# A minibinder against Thermoplasmata nicotinamide-nucleotide adenylyltransferase

The binder covered a mixed surface on nicotinamide-nucleotide adenylyltransferase from Thermoplasmata: a pair of prolines at the start of a helix, a neighboring histidine, and several loops bearing polar and charged side chains. All structures and effects on binding described here were computed, with each outcome judged from a predicted interface rather than measured.

Target sequence: MNALFIGRFQPFHLGHMHVIKQNFNLFKLLYIGIGSSQYSNTFENPFSFAERETMIKAALNDEGINNYSIVAIPDIHNPPKWVDHIISIINDSIELITNNSETAELFKKKGFNVHKDGLYKKQRFSGQEIRERMRCNKPWNELVHPKVYEYLCSIDAEQRLKSI

Starting binder: QLLPFDTPEQRAEARRVYRKLSLEEFAAYIKAVEDDEDLANMRRLFDRFGIDFDKYDRQQIAYILWDILFFGDDDDFSDRR

The two are predicted to dock like this:
Amino acid sequence: MNALFIGRFQPFHLGHMHVIKQNFNLFKLLYIGIGSSQYSNTFENPFSFAERETMIKAALNDEGINNYSIVAIPDIHNPPKWVDHIISIINDSIELITNNSETAELFKKKGFNVHKDGLYKKQRFSGQEIRERMRCNKPWNELVHPKVYEYLCSIDAEQRLKSI
Amino acid sequence: QLLPFDTPEQRAEARRVYRKLSLEEFAAYIKAVEDDEDLANMRRLFDRFGIDFDKYDRQQIAYILWDILFFGDDDDFSDRR
Repeated sequence: MNALFIGRFQPFHLGHMHVIKQNFNLFKLLYIGIGSSQYSNTFENPFSFAERETMIKAALNDEGINNYSIVAIPDIHNPPKWVDHIISIINDSIELITNNSETAELFKKKGFNVHKDGLYKKQRFSGQEIRERMRCNKPWNELVHPKVYEYLCSIDAEQRLKSI
Repeated sequence: QLLPFDTPEQRAEARRVYRKLSLEEFAAYIKAVEDDEDLANMRRLFDRFGIDFDKYDRQQIAYILWDILFFGDDDDFSDRR
């Protein structure tokens, strides 16, 4: 059975990593759907699809996790059609991994099983918090995988966040 | 009048209140908004995501606002909203 894990990954952080580490051995293939894939260089979506893909690959390859496939999921801004949009992109049988109750309900209505990710300290791992720390020169290195930190530094991520 | 949503705390409260509505009920509510301050609040929120408020009709604006309120602050595992 294959799984689907959807996120914005702005940036990819240790909360995301924990979900993947908890689940990658339970499924044959883990689809990692990068949502809002058409947006970049905005206040809420600073990193491009390609940059987010690079973050995820850097972390997962370093951890020896290989059973994944990264997929772009552009926003269509149409909640009633969103699950069908996902189905047409993935074109595979999947179980959804999510802790978002609205997302879970939409997929359940279409007949998909939902695997609720049990988790991790939500107060510590949030893309919004990491982005705020970048803007304010507060430490954020411990909130992401070391390979993600290395990559984000290499593209001067803090300067980008301050300039947007 | 629309609940404010400039801050994460305000968006969390808006989610709590508006979750009681169906999408269709929410869309009807947004389509009825005429107050200039409420419209400006929606425009500010859209700008943060790089979404052109003026490109869309009111039905589409309602859909976009719904997505932002229920999915936009969350990186998919945090229930902080």

Substitutions always refer to the binder. Each trial was made on, and compared with, the best design up to that point, called the parent.

## Helix 4 and the acidic tail

Trial 1 made I64N+D75Q, and computed binding went down. In helix 4, N64 kept the isoleucine's contact with target H77 and added a hydrogen bond to it. In the tail, binder D75 had hydrogen-bonded to the backbone of target G127, whereas Q75 only grazed target N99 and N100. Losing that bond, or some hydrophobic surface at 64, may have outweighed the gain.

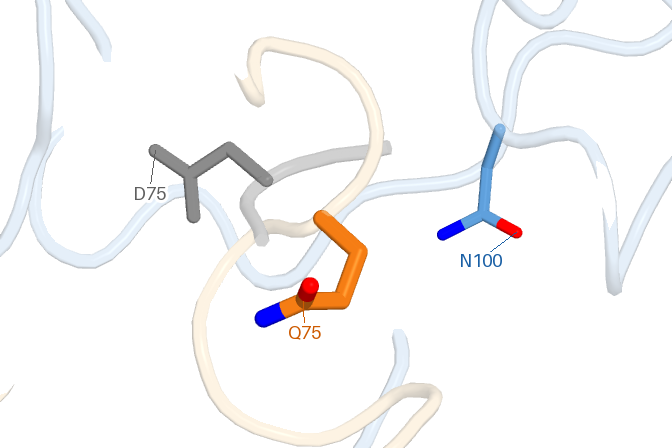
D75Q near target N100, with the old binder laid onto the new pose, the old side chain gray, the new one orange and target residues blue. Only one of the repeated predictions is pictured each time, with dashes for its possible hydrogen bonds; the text counts only contacts that most of the models share.

In trial 2, D67E+F71L had a negative predicted effect. Binder F71 had lain against target N100, E102 and T103, but the smaller leucine hardly reached E102. E67 made only faint contact with target H77 and P79, where the aspartate had rested on P79. Binder L23 also left target P79 and P80, suggesting a looser fit around the prolines.

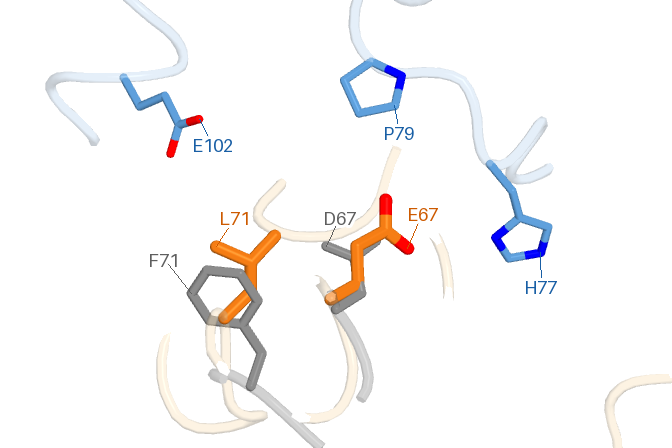
D67E+F71L with target H77, P79 and E102, the old binder laid onto the new pose.

Trial 3, Y63R, sent computed binding sharply down. The helix 4 tyrosine had covered target N78, P79 and P80, and with arginine the binder could not be placed reliably. Proline rings stack well against aromatic faces, which a flexible, charged side chain would probably imitate poorly.

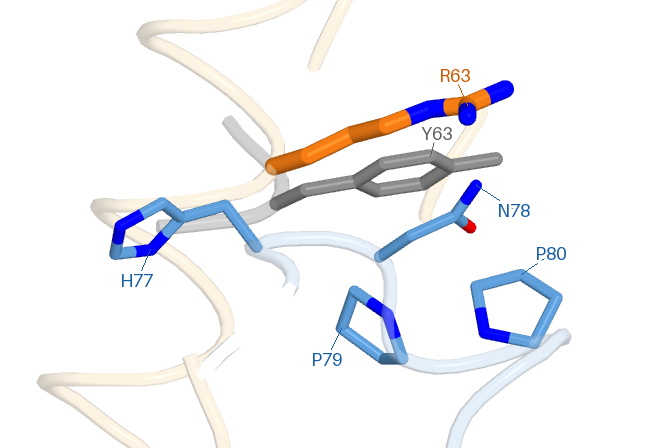
Y63R with target H77, N78, P79 and P80.

The predicted effect of I51M+F71L in trial 4 was negative. The pose shifted, and binder loop residue 51 traded target Y39 for H77. L71 touched only target E102, and binder R48 lost its backbone hydrogen bond with target E44. Leucine again covered less than phenylalanine, although neither trial tested it alone.

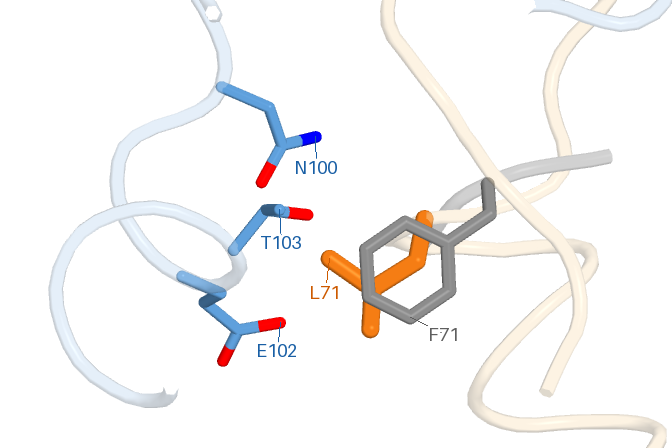
F71L with target N100, E102 and T103.

With F71M+F77D in trial 5, computed binding went up, and the variant became the parent. In a shifted pose, M71 gave up target N100, kept E102 and T103, and reached W82 and L106, hydrophobic partners that plausibly suit a flexible, unbranched side chain. Tail residue 77 was marginal before and after, brushing target N99 and then L119. Binder R11 also gained a hydrogen bond to target Q128. The credit could not be divided between the substitutions.

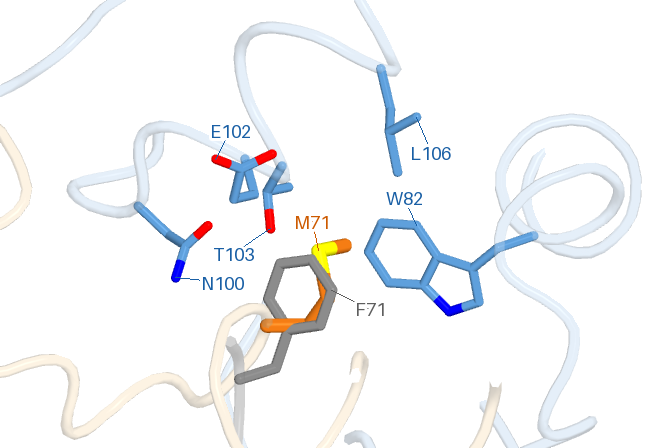
F71M with target W82, N100, E102, T103 and L106.

Trial 6 introduced G72D+R81T, and the predicted effect was positive, so both were carried forward. Just past helix 4, D72 kept the glycine's backbone hydrogen bond to target N100 and formed a salt bridge with target R8, which binder D73 relinquished. Binder D74 gained a hydrogen bond to target H13. Residue 81 had no lasting contact in either form, making a better-placed carboxylate at 72 the likelier, though unproven, explanation.

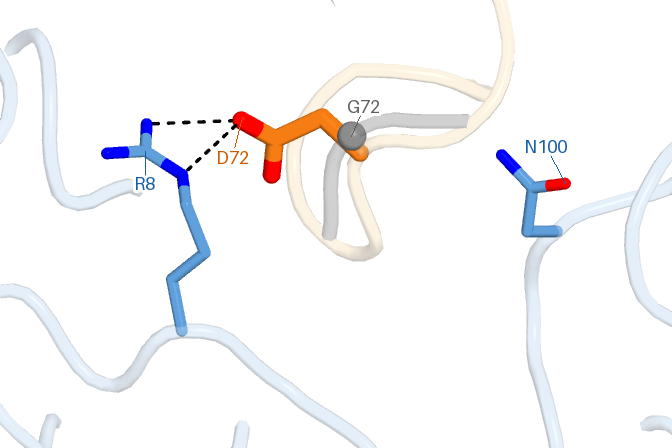
G72D with target R8 and N100.

D67E, tested alone in trial 7, raised computed binding and joined the parent. The aspartate had only skimmed target H77, N78 and P79. The longer glutamate lay against H77 and P79 and hydrogen-bonded to H77 and the N78 backbone, apparently outweighing its closeness to the like-charged target D75. Its failure to help in trial 2 may have reflected the accompanying F71L or the different parent.

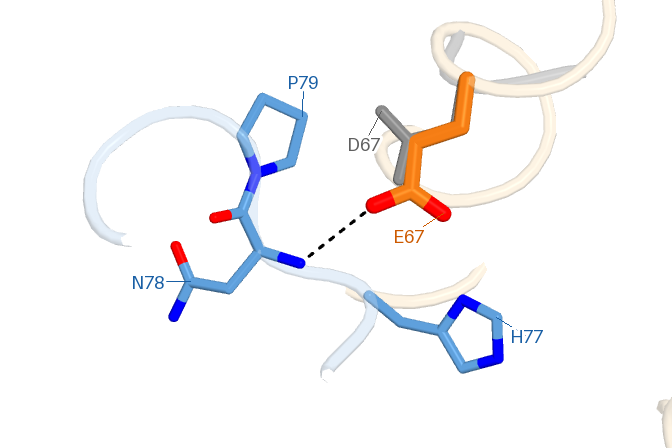
D67E with target H77, N78 and P79.

## Aromatic contacts and the loop after helix 4

Trial 8, F49Y, left computed binding about level, and the parent stayed. Either helix 3 ring leaned on target E44, with a backbone hydrogen bond to target N45. The added hydroxyl found no new partner.

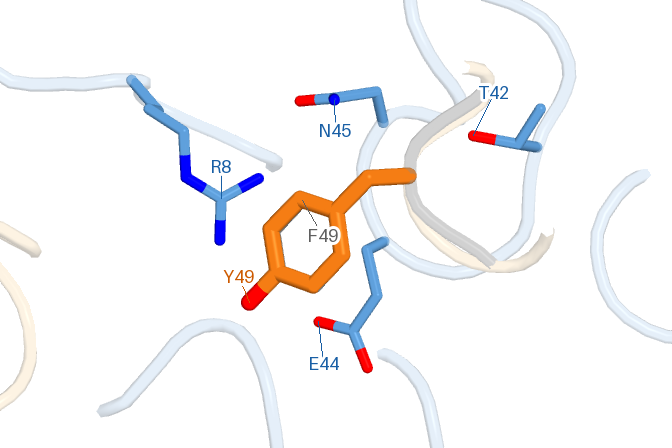
F49Y with target R8, T42, E44 and N45.

For Y56F in trial 9, the predicted effect was neutral, and it was not kept. This loop residue touched target H77 with or without its hydroxyl, suggesting that the ring was sufficient. New hydrogen bonds from binder D77 to target S101 brought no net benefit.

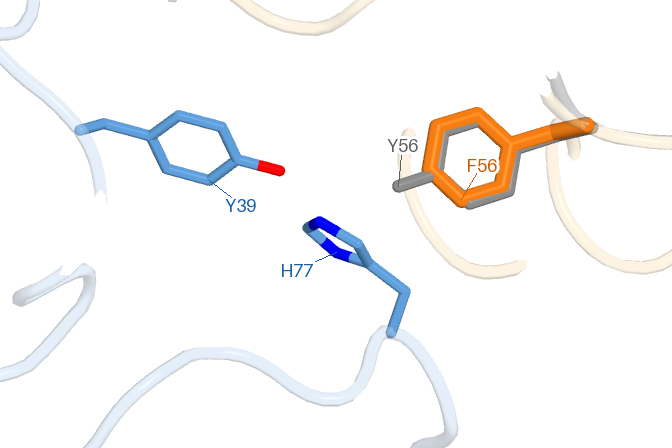
Y56F with target Y39 and H77.

Trial 10 made Y63F, with little change in computed binding, so the tyrosine remained. Phenylalanine covered the same target residues, H77 through P80. Set beside Y63R, this pointed to the aromatic ring as the useful feature and the hydroxyl as dispensable.

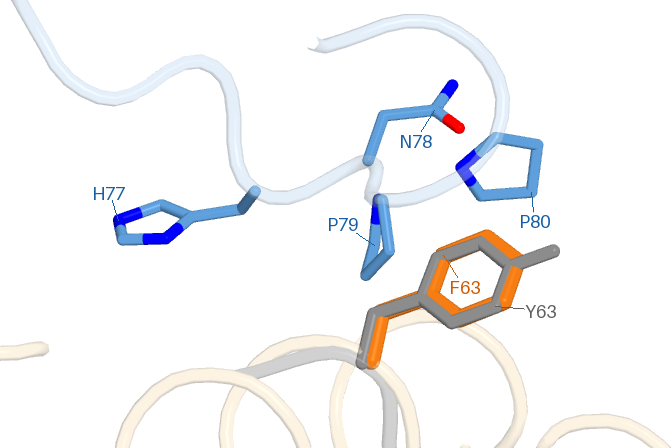
Y63F with target H77, N78, P79 and P80.

In trial 11, D73S had essentially no predicted effect and was set aside. The loop aspartate had been in slight contact with target I6, G7 and N99. Serine hydrogen-bonded to the I6 backbone and, through its own backbone, to N99. Such bonds may merely replace those made with water.

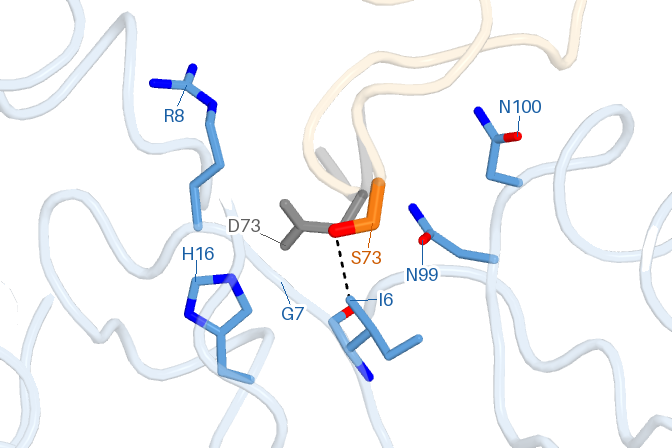
D73S with target I6, G7, R8, H16, N99 and N100.

## The proline patch and its flanks

Computed binding fell steeply with Y63R+E67V in trial 12. No dependable pose emerged once the ring covering target H77 through P80 and the glutamate bonding to H77 and N78 were both gone. Y63R had been as disruptive alone, so the valine's share was unknown.

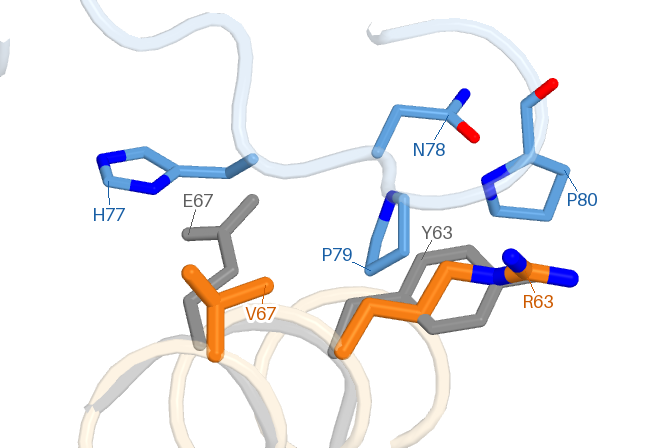
Y63R+E67V laid onto the parent's pose, with target H77, N78, P79 and P80.

Trial 13, Y63E, had a negative predicted effect. Of the tyrosine's partners, glutamate retained only target P79, and a new contact between binder I51 and target H77 did not compensate. With both charges now disfavored at 63, loss of the broad ring was the simplest reading.

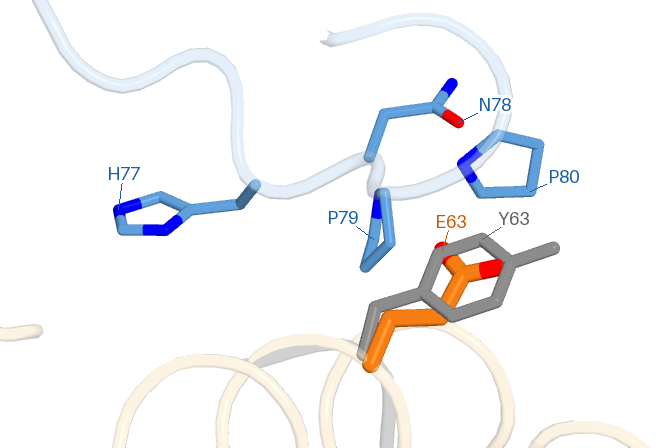
Y63E with target H77, N78, P79 and P80.

R48M in trial 14 left computed binding roughly unchanged and was not adopted. In helix 3, methionine preserved the backbone hydrogen bonds to target T42 and E44. It gave up the salt bridge with E44 but also removed a positive charge near target R135, and these effects may have cancelled.

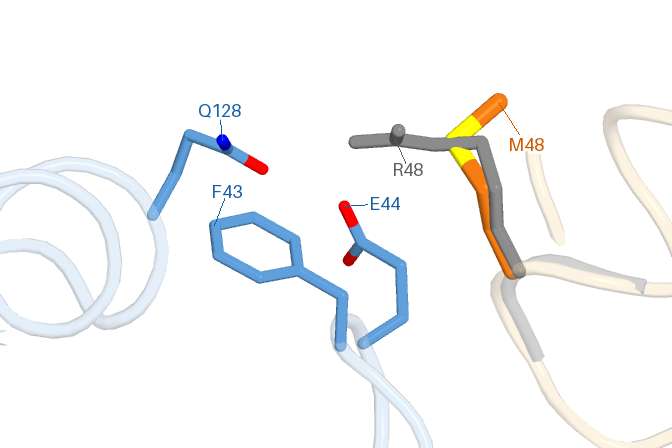
R48M with target F43, E44 and Q128.

The predicted effect of L23N+M71I in trial 15 was strongly negative, and the binder's position became uncertain. In the parent, L23 of helix 2 had rested on target P79 and P80, and M71 on target P79, W82, E102 and L106. A polar asparagine might suit the prolines poorly, and a branched isoleucine might lack methionine's reach. Either or both could have been responsible.

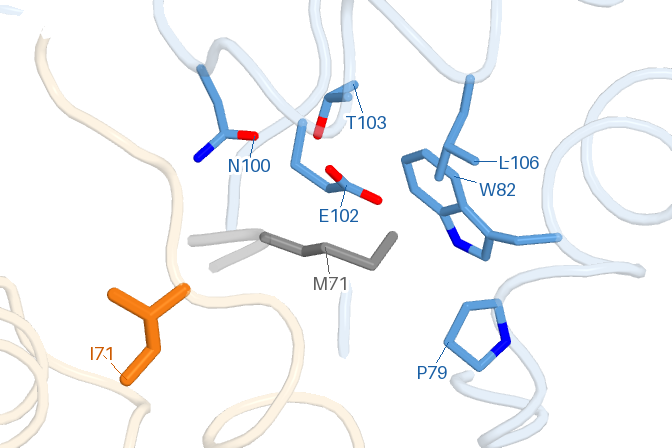
M71I laid onto the parent's pose, with target P79, W82, N100, E102, T103 and L106.

Trial 16 tried D76E, whose predicted effect was negligible, and the parent was retained. This tail residue exchanged a glancing contact with target N99 and S101 for one with target K122. Binder R48 again lost both its salt bridge to target E44 and its proximity to R135.

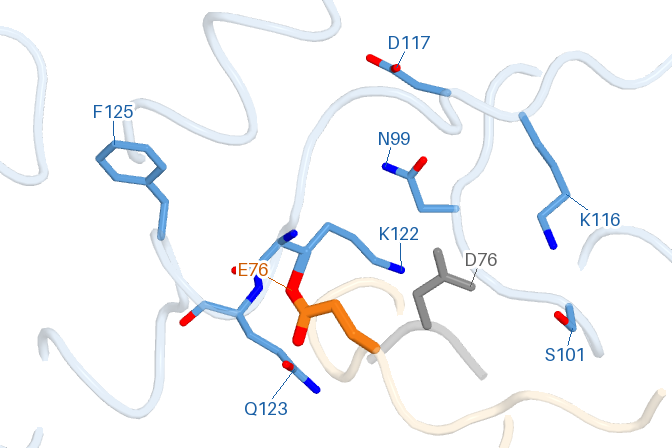
D76E with target N99, S101, K116 and K122 among the residues drawn.

Under Y63D+E67K in trial 17, computed binding went down. D63 touched only target P79. K67 formed a salt bridge with target D75 but abandoned the glutamate's contacts with target H77, N78 and P79. Relieving the like-charge pairing apparently could not repay the combined losses.

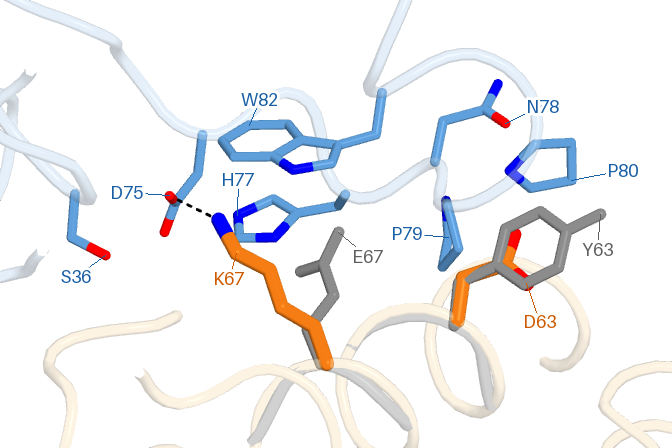
Y63D+E67K with target D75, H77, N78, P79 and P80 among the residues drawn.

Trial 18 combined E67Y+D72Y, and the predicted effect was negative. Y67 lay against target W82 in place of the glutamate's hydrogen bonds to H77 and N78. Y72 touched target R8 and hydrogen-bonded to target D75, but could not keep the salt bridge. Binder Y56 and Y63 both left target H77, suggesting that the added bulk disturbed neighboring contacts.

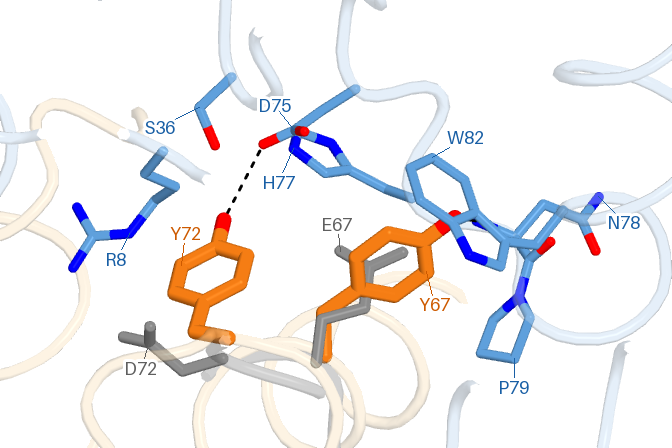
E67Y+D72Y with target R8, D75, H77, N78 and W82 among the residues drawn.

## What the target wants

The best design was the parent established in trial 7, carrying D67E+F71M+G72D+F77D+R81T. Its computed binding was far above that of the start, and its interface was predicted with confidence.

Best binder: QLLPFDTPEQRAEARRVYRKLSLEEFAAYIKAVEDDEDLANMRRLFDRFGIDFDKYDRQQIAYILWEILFMDDDDDDSDRT

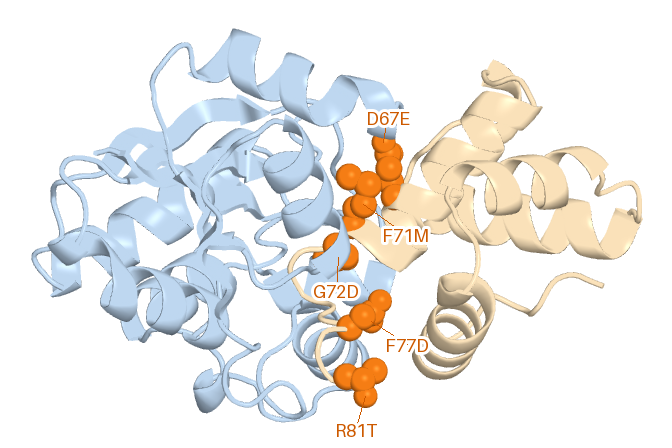
The whole complex, with the target pale blue, the binder pale orange and side chains that differ from the start as orange spheres.

The predictions favored an interface built around target H77 through P80. That patch called for an aromatic ring at binder 63, either tyrosine or phenylalanine, and a glutamate at 67 long enough to hydrogen-bond with target H77 and N78. Binder L23, Y56, I64 and W66 completed the cover. Methionine at 71, reaching target W82 and L106, and aspartate at 72, paired with target R8, were also favored, though each arrived with a second substitution.

Binder 48, 49, 56, 73 and 76 tolerated the replacements tried without predicted gain. The clearest thing to avoid was a charged side chain at 63, especially arginine. Leucine or isoleucine at 71, asparagine at 23 and tyrosines at 67 and 72 warranted caution, on evidence from paired substitutions only. Throughout, the predictions did not favor new polar contacts bought at the cost of aromatic cover over the target's prolines.